A tryptophan on a helix, in the company of tyrosines and a cluster of glutamates, marks a site on 2-amino-4-hydroxy-6-hydroxymethyldihydropteridine diphosphokinase from unclassified Candidatus Peregrinibacteria. The binder aimed at it is a nanobody of 118 residues. Every structure and binding effect here is computed, and none is measured.

Target sequence: MIYYLGLGTNLGDKELNLKNAIFELGKKAKILKKSSIYYSKPMGPKNQEDFLNMAVKIEADLEPLALLEFVKKLEKEMGRIKIKKWGPRIIDIDILFVEGKEKRKKKKEIFDGGEKLIIPHKGILEREFVLYPLEEIAPGLIAEFFNEKWEEIIKKAKYKVDLSQTKAII

Starting nanobody: QVKLEESGGGLVQAGGSLRLSCAASGRISSIHIMGWFRQTPGKERELVAAIFWDSGATHYADSVKGRFTISRDNAKSTVYLQMNSLKPEDTAVYYCAARDTSGNWAYWGPGTQVTVSS

This is the structural model for those sequences.
């Protein structure tokens, strides 16, 4: 199955956190594409560090709930290694989209095996830090899926990125 | 290597319009996003508008939304910036830039002066 994942970090060595997360994902999945890194301000109070966000396209022989379990375990393990204090996130890994063998699947899928997973991610249209990385690795995917022009989607987005920042793909 | 060549700058009265062009040549397959930056003396370059090369998806700075339009012609390897309702604060050197697939703004044109008089 083809998945699109969002990665975010605003604590510690942020680039290393993203690099480590991708390395660990590579143990259970084939990394097909990586976006560049995008900078955004925290959604909450200004007294947090800026976020680094990116998206990855992966191929995994895992069902969506099994993948959710794996990424939640990975978040927990990475959080225990470096956190001295209560605070912002070492790593967030979100399942944004899934492409299966069955292209007949509906726009919005709910997977419920004791944990609720909604795909596409519910907040995706409000977040430039998801929209821009996805557009980089999957041109036109968002506009096609939501049947809406990019201009209208991005006009409604609440959470902005600083696209002027320069960062190499890790 | 990618080379960028701007044209269309000049002097215009407030409320007027200009259209900037940026022709790209060389290894264009390495381009991911093209954009326009501007810079006034003593300040950092500011991203004004950007366009995703493959999809045509656009991005605008808040200060220019509704007044400026970025577009592209992939067949001509050219990006345009249509600037309407120009204000004196739009006065700057405008640079065409290209962001490669590594995520760097790696290629820059020499810049073109835009001057908006009161």
């Amino acid at each position: 199955m083809i998945y699109y994942l969002g990665l975010g970090t605003n604590l510690g060595d942020k680039e290393l956190n993203l690099k480590n997360a991708i390395f660990e994902l590579g143990k259970k999945a084939k990394i097909l594409k990586k976006s560049s890194i995008y900078y955004s301000k925290p959604m909450g109070p200004k007294n947090q560090e800026d976020f680094l966000n990116m998206a990855v396209k992966i191929e995994a022989d895992l069902e969506p709930l099994a993948l959710l379990e794996f990424v939640k375990k990975l978040e927990k393990e990475m959080g225990r290694i470096k956190i001295k204090k209560w605070g912002p996130r070492i790593i967030d890994i979100d399942i944004l989209f899934v492409e299966g063998k069955e292209k007949r699947k509906k726009k919005k899928e709910i997977f419920d095996g004791g944990e609720k997973l909604i795909i596409p991610h519910k907040g995706i249209l409000e977040r430039e830090f998801v929209l821009y990385p996805l557009e980089e690795i999957a041109p036109g995917l968002i506009a096609e899926f939501f049947n809406e022009k990019w201009e209208e989607i991005i006009k409604k987005a609440k959470y902005k990125v600083d696209l002027s920042q320069t960062k190499a793909i890790i | 290597q990618v080379k960028l060549e701007e044209s269309g700058g000049g002097l215009v009265q407030a409320g007027g319009s200009l259209r900037l062009s940026c022709a790209a040549s060389g290894r264009i397959s390495s381009i991911h996003i093209m954009g326009w930056f501007r810079q006034t003396p003593g300040k950092e370059r500011e991203l004004v508008a950007a366009i995703f090369w493959d999809s045509g998806a656009t991005h605008y700075a808040d200060s220019v939304k509704g007044r400026f339009t970025i577009s592209r012609d992939n067949a001509k390897s050219t990006v345009y910036l249509q600037m309407n309702s120009l204000k004196p604060e739009d006065t700057a050197v405008y640079y065409c830039a290209a962001r490669d697939t590594s995520g760097n703004w790696a290629y820059w044109g020499p810049g073109t002066q835009v001057t908006v008089s009161s």

Numbering runs sequentially along each chain, with no antibody scheme. In the starting model, the nanobody's CDR2 loop lies against target Tyr132, Glu135, Glu136 and Trp150. Its framework meets target Leu163 and Ser164, while CDR3 reaches Ser36 and Ile169. Each mutant is built from, and compared with, the best design so far, called the current lead.

With N104Q, in CDR3, predicted binding is unchanged. Asparagine and the longer glutamine both merely graze target Thr166, Lys167 and Ala168, so the extra reach finds nothing new. The starting design remains the current lead.

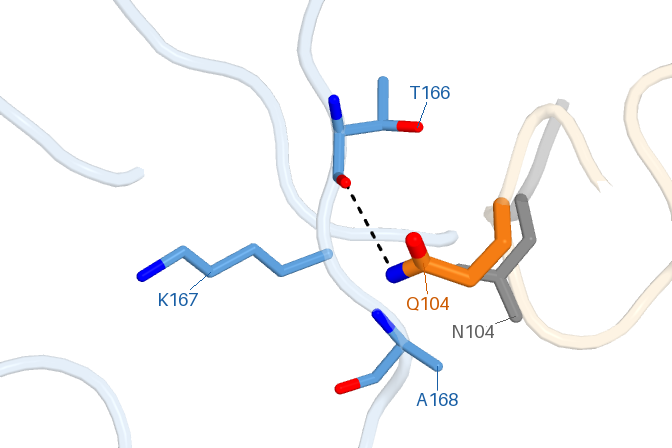
N104Q, with the old side chain in gray, the new one in orange, and target Thr166, Lys167 and Ala168 in blue. Only one of the repeated predictions is pictured each time, with dashes for its possible hydrogen bonds; the text follows the consensus of the predictions, so the two can differ.

H32L, in CDR1, improves predicted binding. Leucine rests against target Glu136 just as histidine does, so the contacts offer no clear explanation, though leucine may fit better along the glutamate's carbon stem. This mutant becomes the current lead.

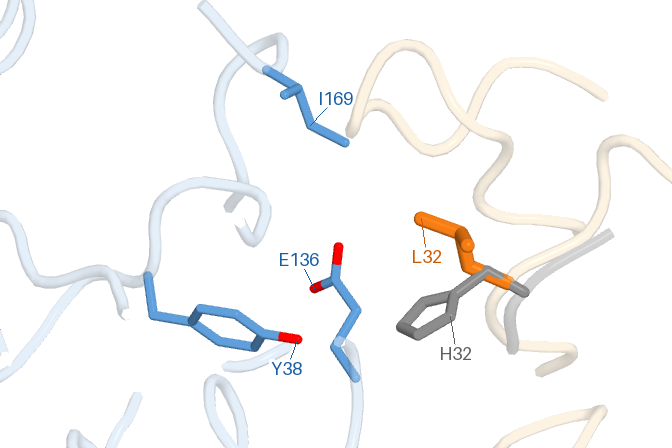
H32L near target Tyr38, Glu136 and Ile169.

When CDR2 takes D54F, computed binding goes down. The binder's Asp54 leans on target Pro139, whereas phenylalanine finds no lasting partner. Aromatic rings often pair well with proline, but this one apparently cannot adopt a suitable angle.

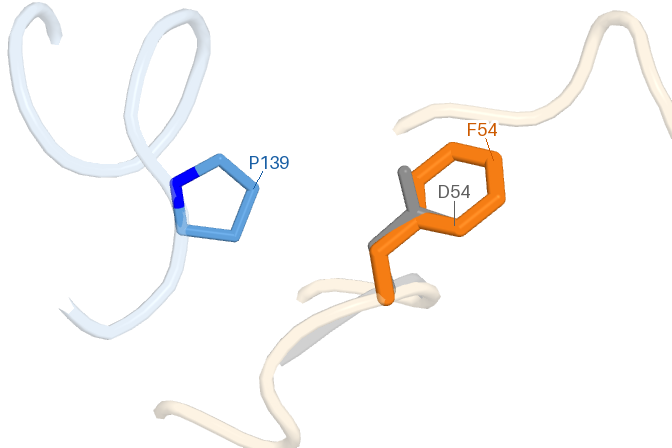
D54F beside target Pro139.

A57D, also in CDR2, sharply reduces predicted binding. The binder's Ala57 tucks against target Glu135 and Trp150, and with aspartate the nanobody can no longer be placed reliably. A larger, negatively charged group next to a glutamate probably brings both crowding and repulsion.

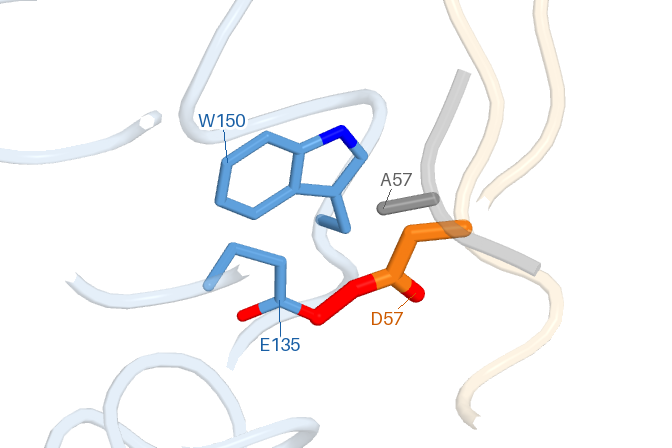
A57D with target Glu135 and Trp150.

The CDR2 mutation S55G leaves predicted binding about the same. Glycine gives up serine's hydrogen bond to target Glu135 and only brushes Pro139. The binder's Phe52 also loses touch with Glu135, and its Asp54 with Pro139. These contacts seem to contribute little on balance, and the current lead keeps serine.

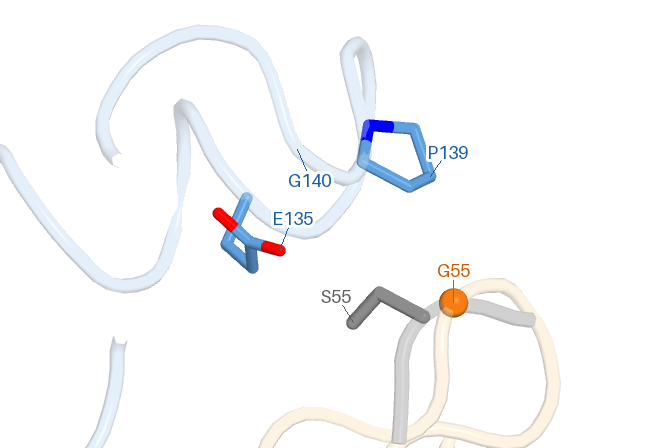
S55G near target Glu135, Pro139 and Gly140.

Combining D54M, S55K and N104Y makes no real difference to computed binding. Methionine takes over aspartate's contact with target Pro139, and lysine stays against that proline while dropping the hydrogen bond to Glu135. Tyrosine only skims target Thr166. The bond from Ser55 again looks dispensable, and none of these mutations is kept.

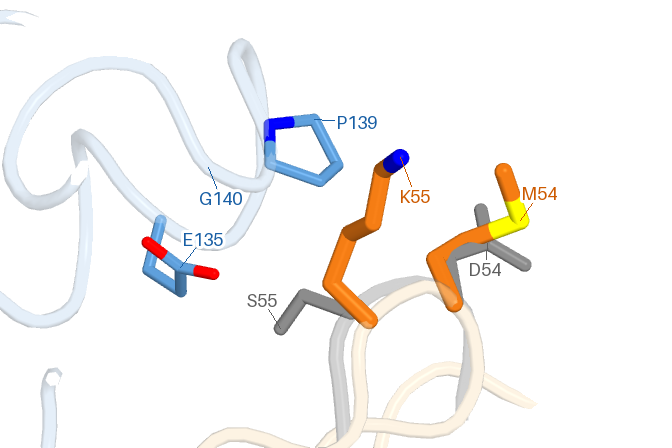
S55K and D54M with target Glu135, Pro139 and Gly140.

After I33W in CDR1, predicted binding holds steady. Isoleucine hardly reaches target Tyr38 and Leu163, while tryptophan hydrogen-bonds to Tyr38 and presses against Tyr132 and Leu163. Meanwhile the binder's Asp54 leaves target Pro139. The cost of accommodating the large ring may cancel its new contacts, and Ile33 stays.

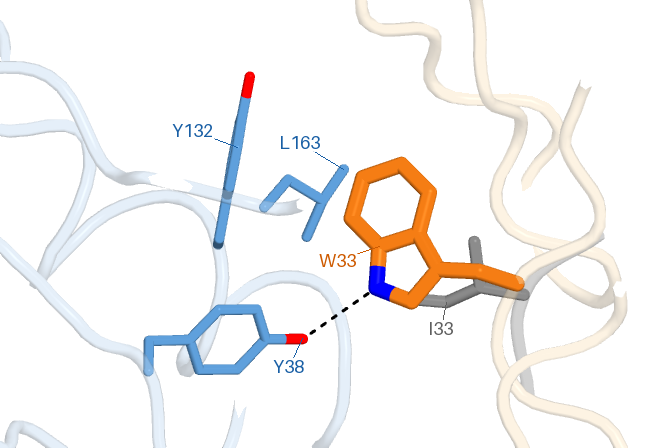
I33W among target Tyr38, Tyr132 and Leu163.

R99K exchanges one positive CDR3 residue for another, and computed binding goes up. Arginine hydrogen-bonds to target Ser36 and lies against Tyr38. Lysine keeps the Ser36 bond, trades Tyr38 for close contact and a hydrogen bond with Thr166, and forms a salt bridge with Glu136. Its compact charged tip seems better placed among these oxygen-bearing residues. Elsewhere, binder Asn104 settles onto target Ala168, and binder Leu32 eases away from Glu136. Lys99 joins Leu32 in the current lead.

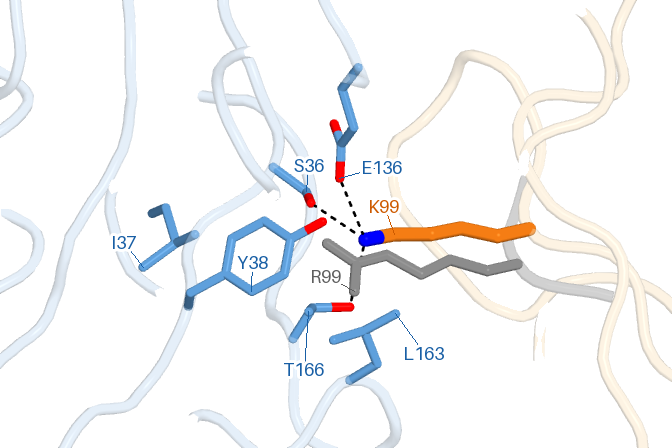
R99K with target Ser36, Tyr38, Glu136 and Thr166.

With K99N, the modelled interface deteriorates badly. The short, neutral asparagine still hydrogen-bonds to target Thr166 but loses Ser36 and the Glu136 salt bridge, suggesting that reach and charge matter. CDR3 also shifts: the backbone of binder Ser102 pairs with target Ala168 in place of Ile169, and that of binder Gly103 with Lys167.

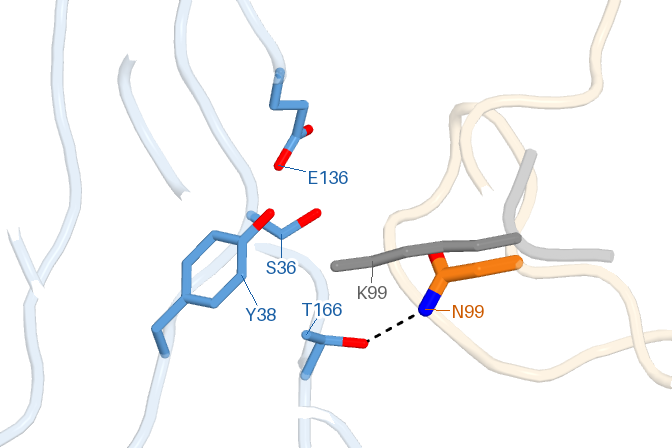
K99N near target Ser36, Tyr38, Glu136 and Thr166.

Back in CDR1, L32N reduces predicted binding. Either side chain makes only glancing contact with target Glu136, and the visible changes are in CDR3. Binder Lys99 loses its hydrogen bond to target Thr166, Ser102 loses its backbone bond to target Ile169, and Asn104 swaps packing against target Ala168 for a hydrogen bond. Leucine may help indirectly by positioning that loop.

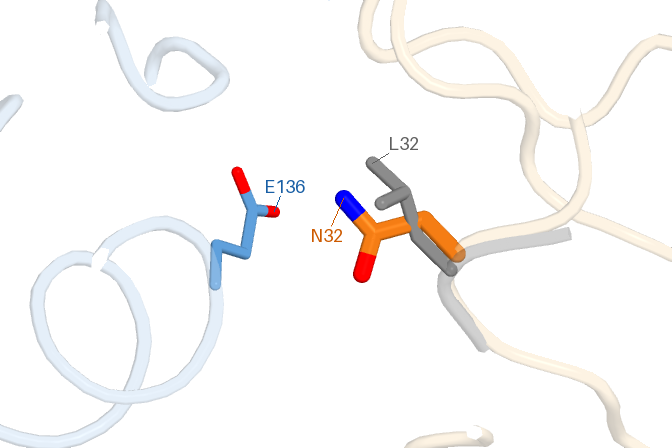
L32N beside target Glu136.

F52P, in CDR2, sends computed binding steeply down. The phenylalanine ring spreads across target Tyr132, Glu135 and Glu136, and the proline mutant has no dependable binding orientation. Proline removes that broad surface and restricts the backbone, either of which could unseat the loop.

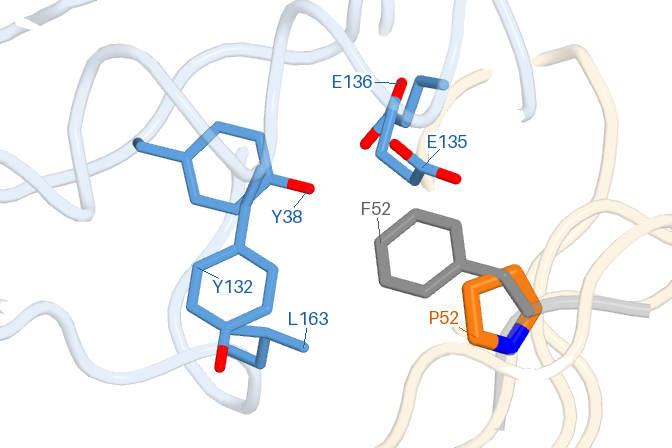
F52P laid onto the earlier design's pose, with target Tyr132, Glu135 and Glu136.

Together, T58A in CDR2 and S102G and G103R in CDR3 reduce predicted binding. Alanine preserves the backbone hydrogen bond to target Trp150, but glycine loses the one to Ile169, and arginine only brushes Ala168. Target Thr166 now hydrogen-bonds to binder Asn104 instead of Lys99. The rearranged CDR3 is a plausible cause, although no single mutation can be blamed.

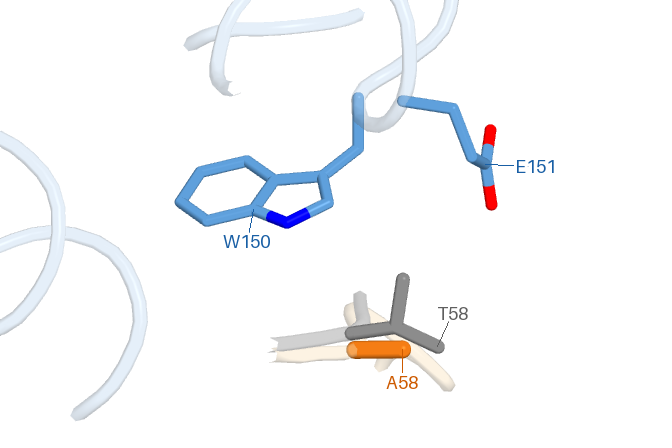
T58A with target Trp150 and Glu151.

For K99F, predicted binding is greatly reduced. The ring sits against target Ser36, Thr166 and Lys167 but cannot supply lysine's hydrogen bonds or its salt bridge to Glu136. The backbone link from binder Ser102 to target Ile169 also goes. Filling this polar spot appears to be a poor substitute for matching its chemistry.

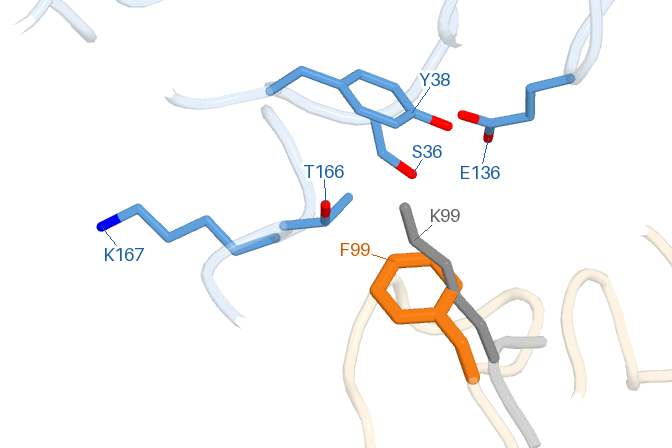
K99F among target Ser36, Glu136, Thr166 and Lys167.

The CDR1 mutation I31T causes a large drop in computed binding. Neither residue has a stable contact with the target, so direct interactions do not explain it. Binder Leu32 returns to target Glu136, while CDR3 loses its bond to Ile169 and its packing against Ala168. Isoleucine may support the nanobody's own loop structure, and it is retained.

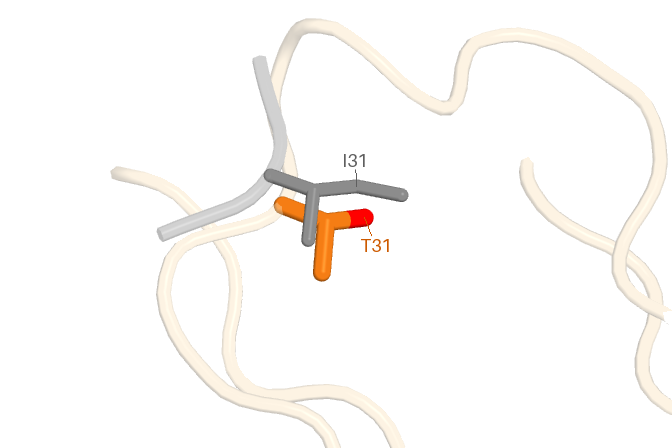
I31T, with no target residue close enough to be drawn.

When I33V, H59W and S102V arrive together, one in each CDR, the modelled interface improves. Histidine hydrogen-bonds to target Tyr132 and touches both it and Leu163. Tryptophan gives up that bond but covers Tyr132, Asp162 and Leu163 and hydrogen-bonds to the backbone of Val161. The binder's Val33 has no lasting target contact, and its Val102 lacks serine's backbone bond to target Ile169.

Nearby, binder Phe52 gains contact with target Leu163, the Thr58 backbone bonds to target Tyr132, and Leu32 meets target Glu136 again. The broader ring is a tempting explanation, but the credit belongs to the whole set, which passes into the current lead. The Ile169 bond, missing from several poorer mutants, is evidently not essential.

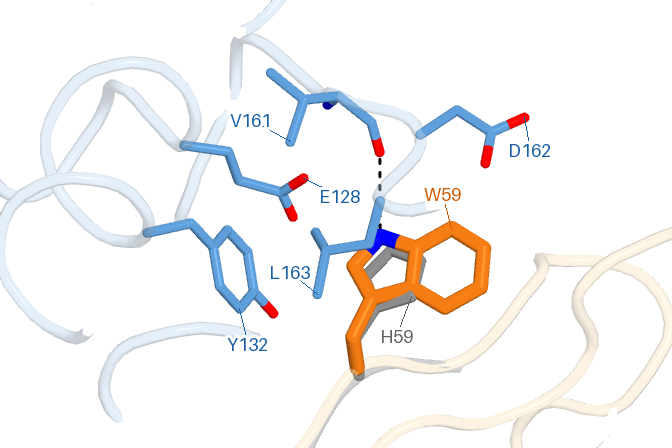
H59W with target Tyr132, Val161, Asp162 and Leu163.

F52W, T58I and V102D together reduce predicted binding severely. In the current lead, Phe52 nestles among target Tyr132, Glu135, Glu136 and Leu163, Thr58 bonds through its backbone to target Tyr132 and Trp150, and Val102 sits at the fringe. The mutant cannot be positioned with confidence. Tryptophan may be too bulky at 52, though the other mutations could also be responsible.

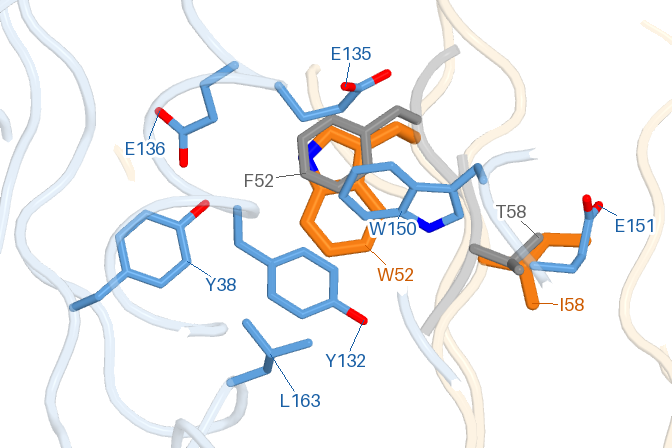
F52W and T58I near target Tyr132, Glu135, Glu136 and Trp150.

With L32R, D54M and T58Y, computed binding goes down. Arginine adds a salt bridge to target Glu136 and a hydrogen bond to the Lys34 backbone, and methionine maintains the Pro139 contact. Tyrosine keeps threonine's backbone bonds while leaning on target Trp150 and Glu151. However, binder Phe37 parts from target Ser164, and binder Trp105 loses its bond to the Leu163 backbone. The local gains may come at the expense of the nanobody's overall seating.

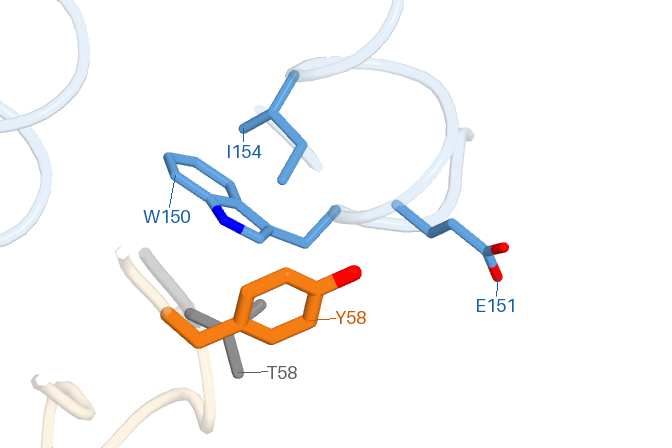
T58Y beside target Trp150, Glu151 and Ile154.

In the mutant carrying S55R, V102L and G103V, the modelled interface deteriorates sharply. Arginine trades serine's bond to target Glu135 for a salt bridge with Glu144, lying along Pro139 and Gly140. Both new CDR3 residues only graze target Ala168, while binder Asn104 forms hydrogen bonds with Thr166. The contacts do not account for so large a loss. Gly103 may give the loop a shape that other residues resist, but it is never changed alone.

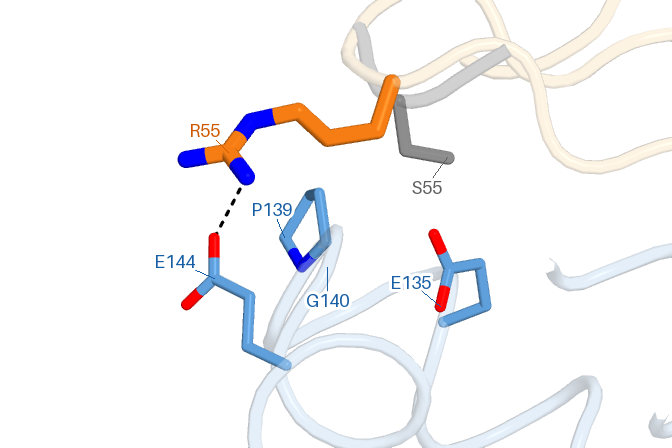
S55R with target Glu135, Pro139, Gly140 and Glu144.

The best design overall carries H32L, I33V, H59W, R99K and S102V. Its predicted binding is greatly improved over the start, and its interface is modelled with confidence.

Final nanobody: QVKLEESGGGLVQAGGSLRLSCAASGRISSILVMGWFRQTPGKERELVAAIFWDSGATWYADSVKGRFTISRDNAKSTVYLQMNSLKPEDTAVYYCAAKDTVGNWAYWGPGTQVTVSS

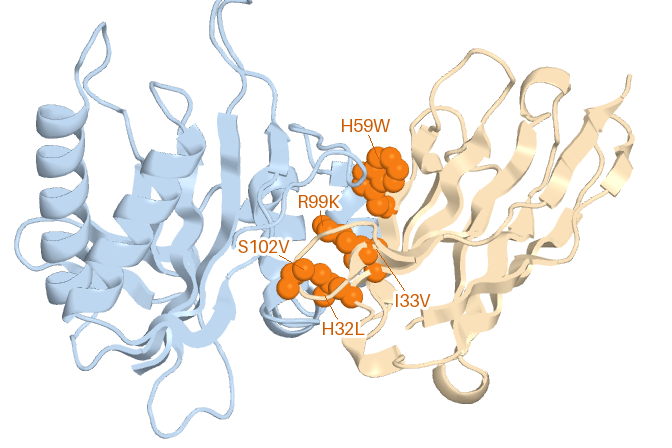
The whole final complex, with the target in pale blue, the binder in pale orange, and side chains that differ from the start as orange spheres.

For this target, the predictions favor a CDR2 that fits closely against the helical face: phenylalanine at binder position 52, a small alanine at 57 beside target Glu135 and Trp150, and backbone hydrogen bonds from 58. Tryptophan at 59 is favored in combination with valines at 33 and 102. In CDR3, lysine is the best residue tried at 99, linking target Ser36, Thr166 and Glu136. The binder's Phe37, Leu47 and Trp105, never varied here, hold the patch around target Leu163 and Ser164. In CDR1, the hydrophobic Ile31 and Leu32 are preferred, perhaps for shaping the loops.

The predictions argue against proline at binder position 52, phenylalanine at 54, an acid at 57, neutral replacements at 99 and small polar residues at 31 or 32, and more tentatively against replacing Gly103. Positions 55 and 104 tolerate some variety without benefit. Added contacts alone are a poor guide to computed binding here, so check what each new side chain does to the rest of the modelled interface.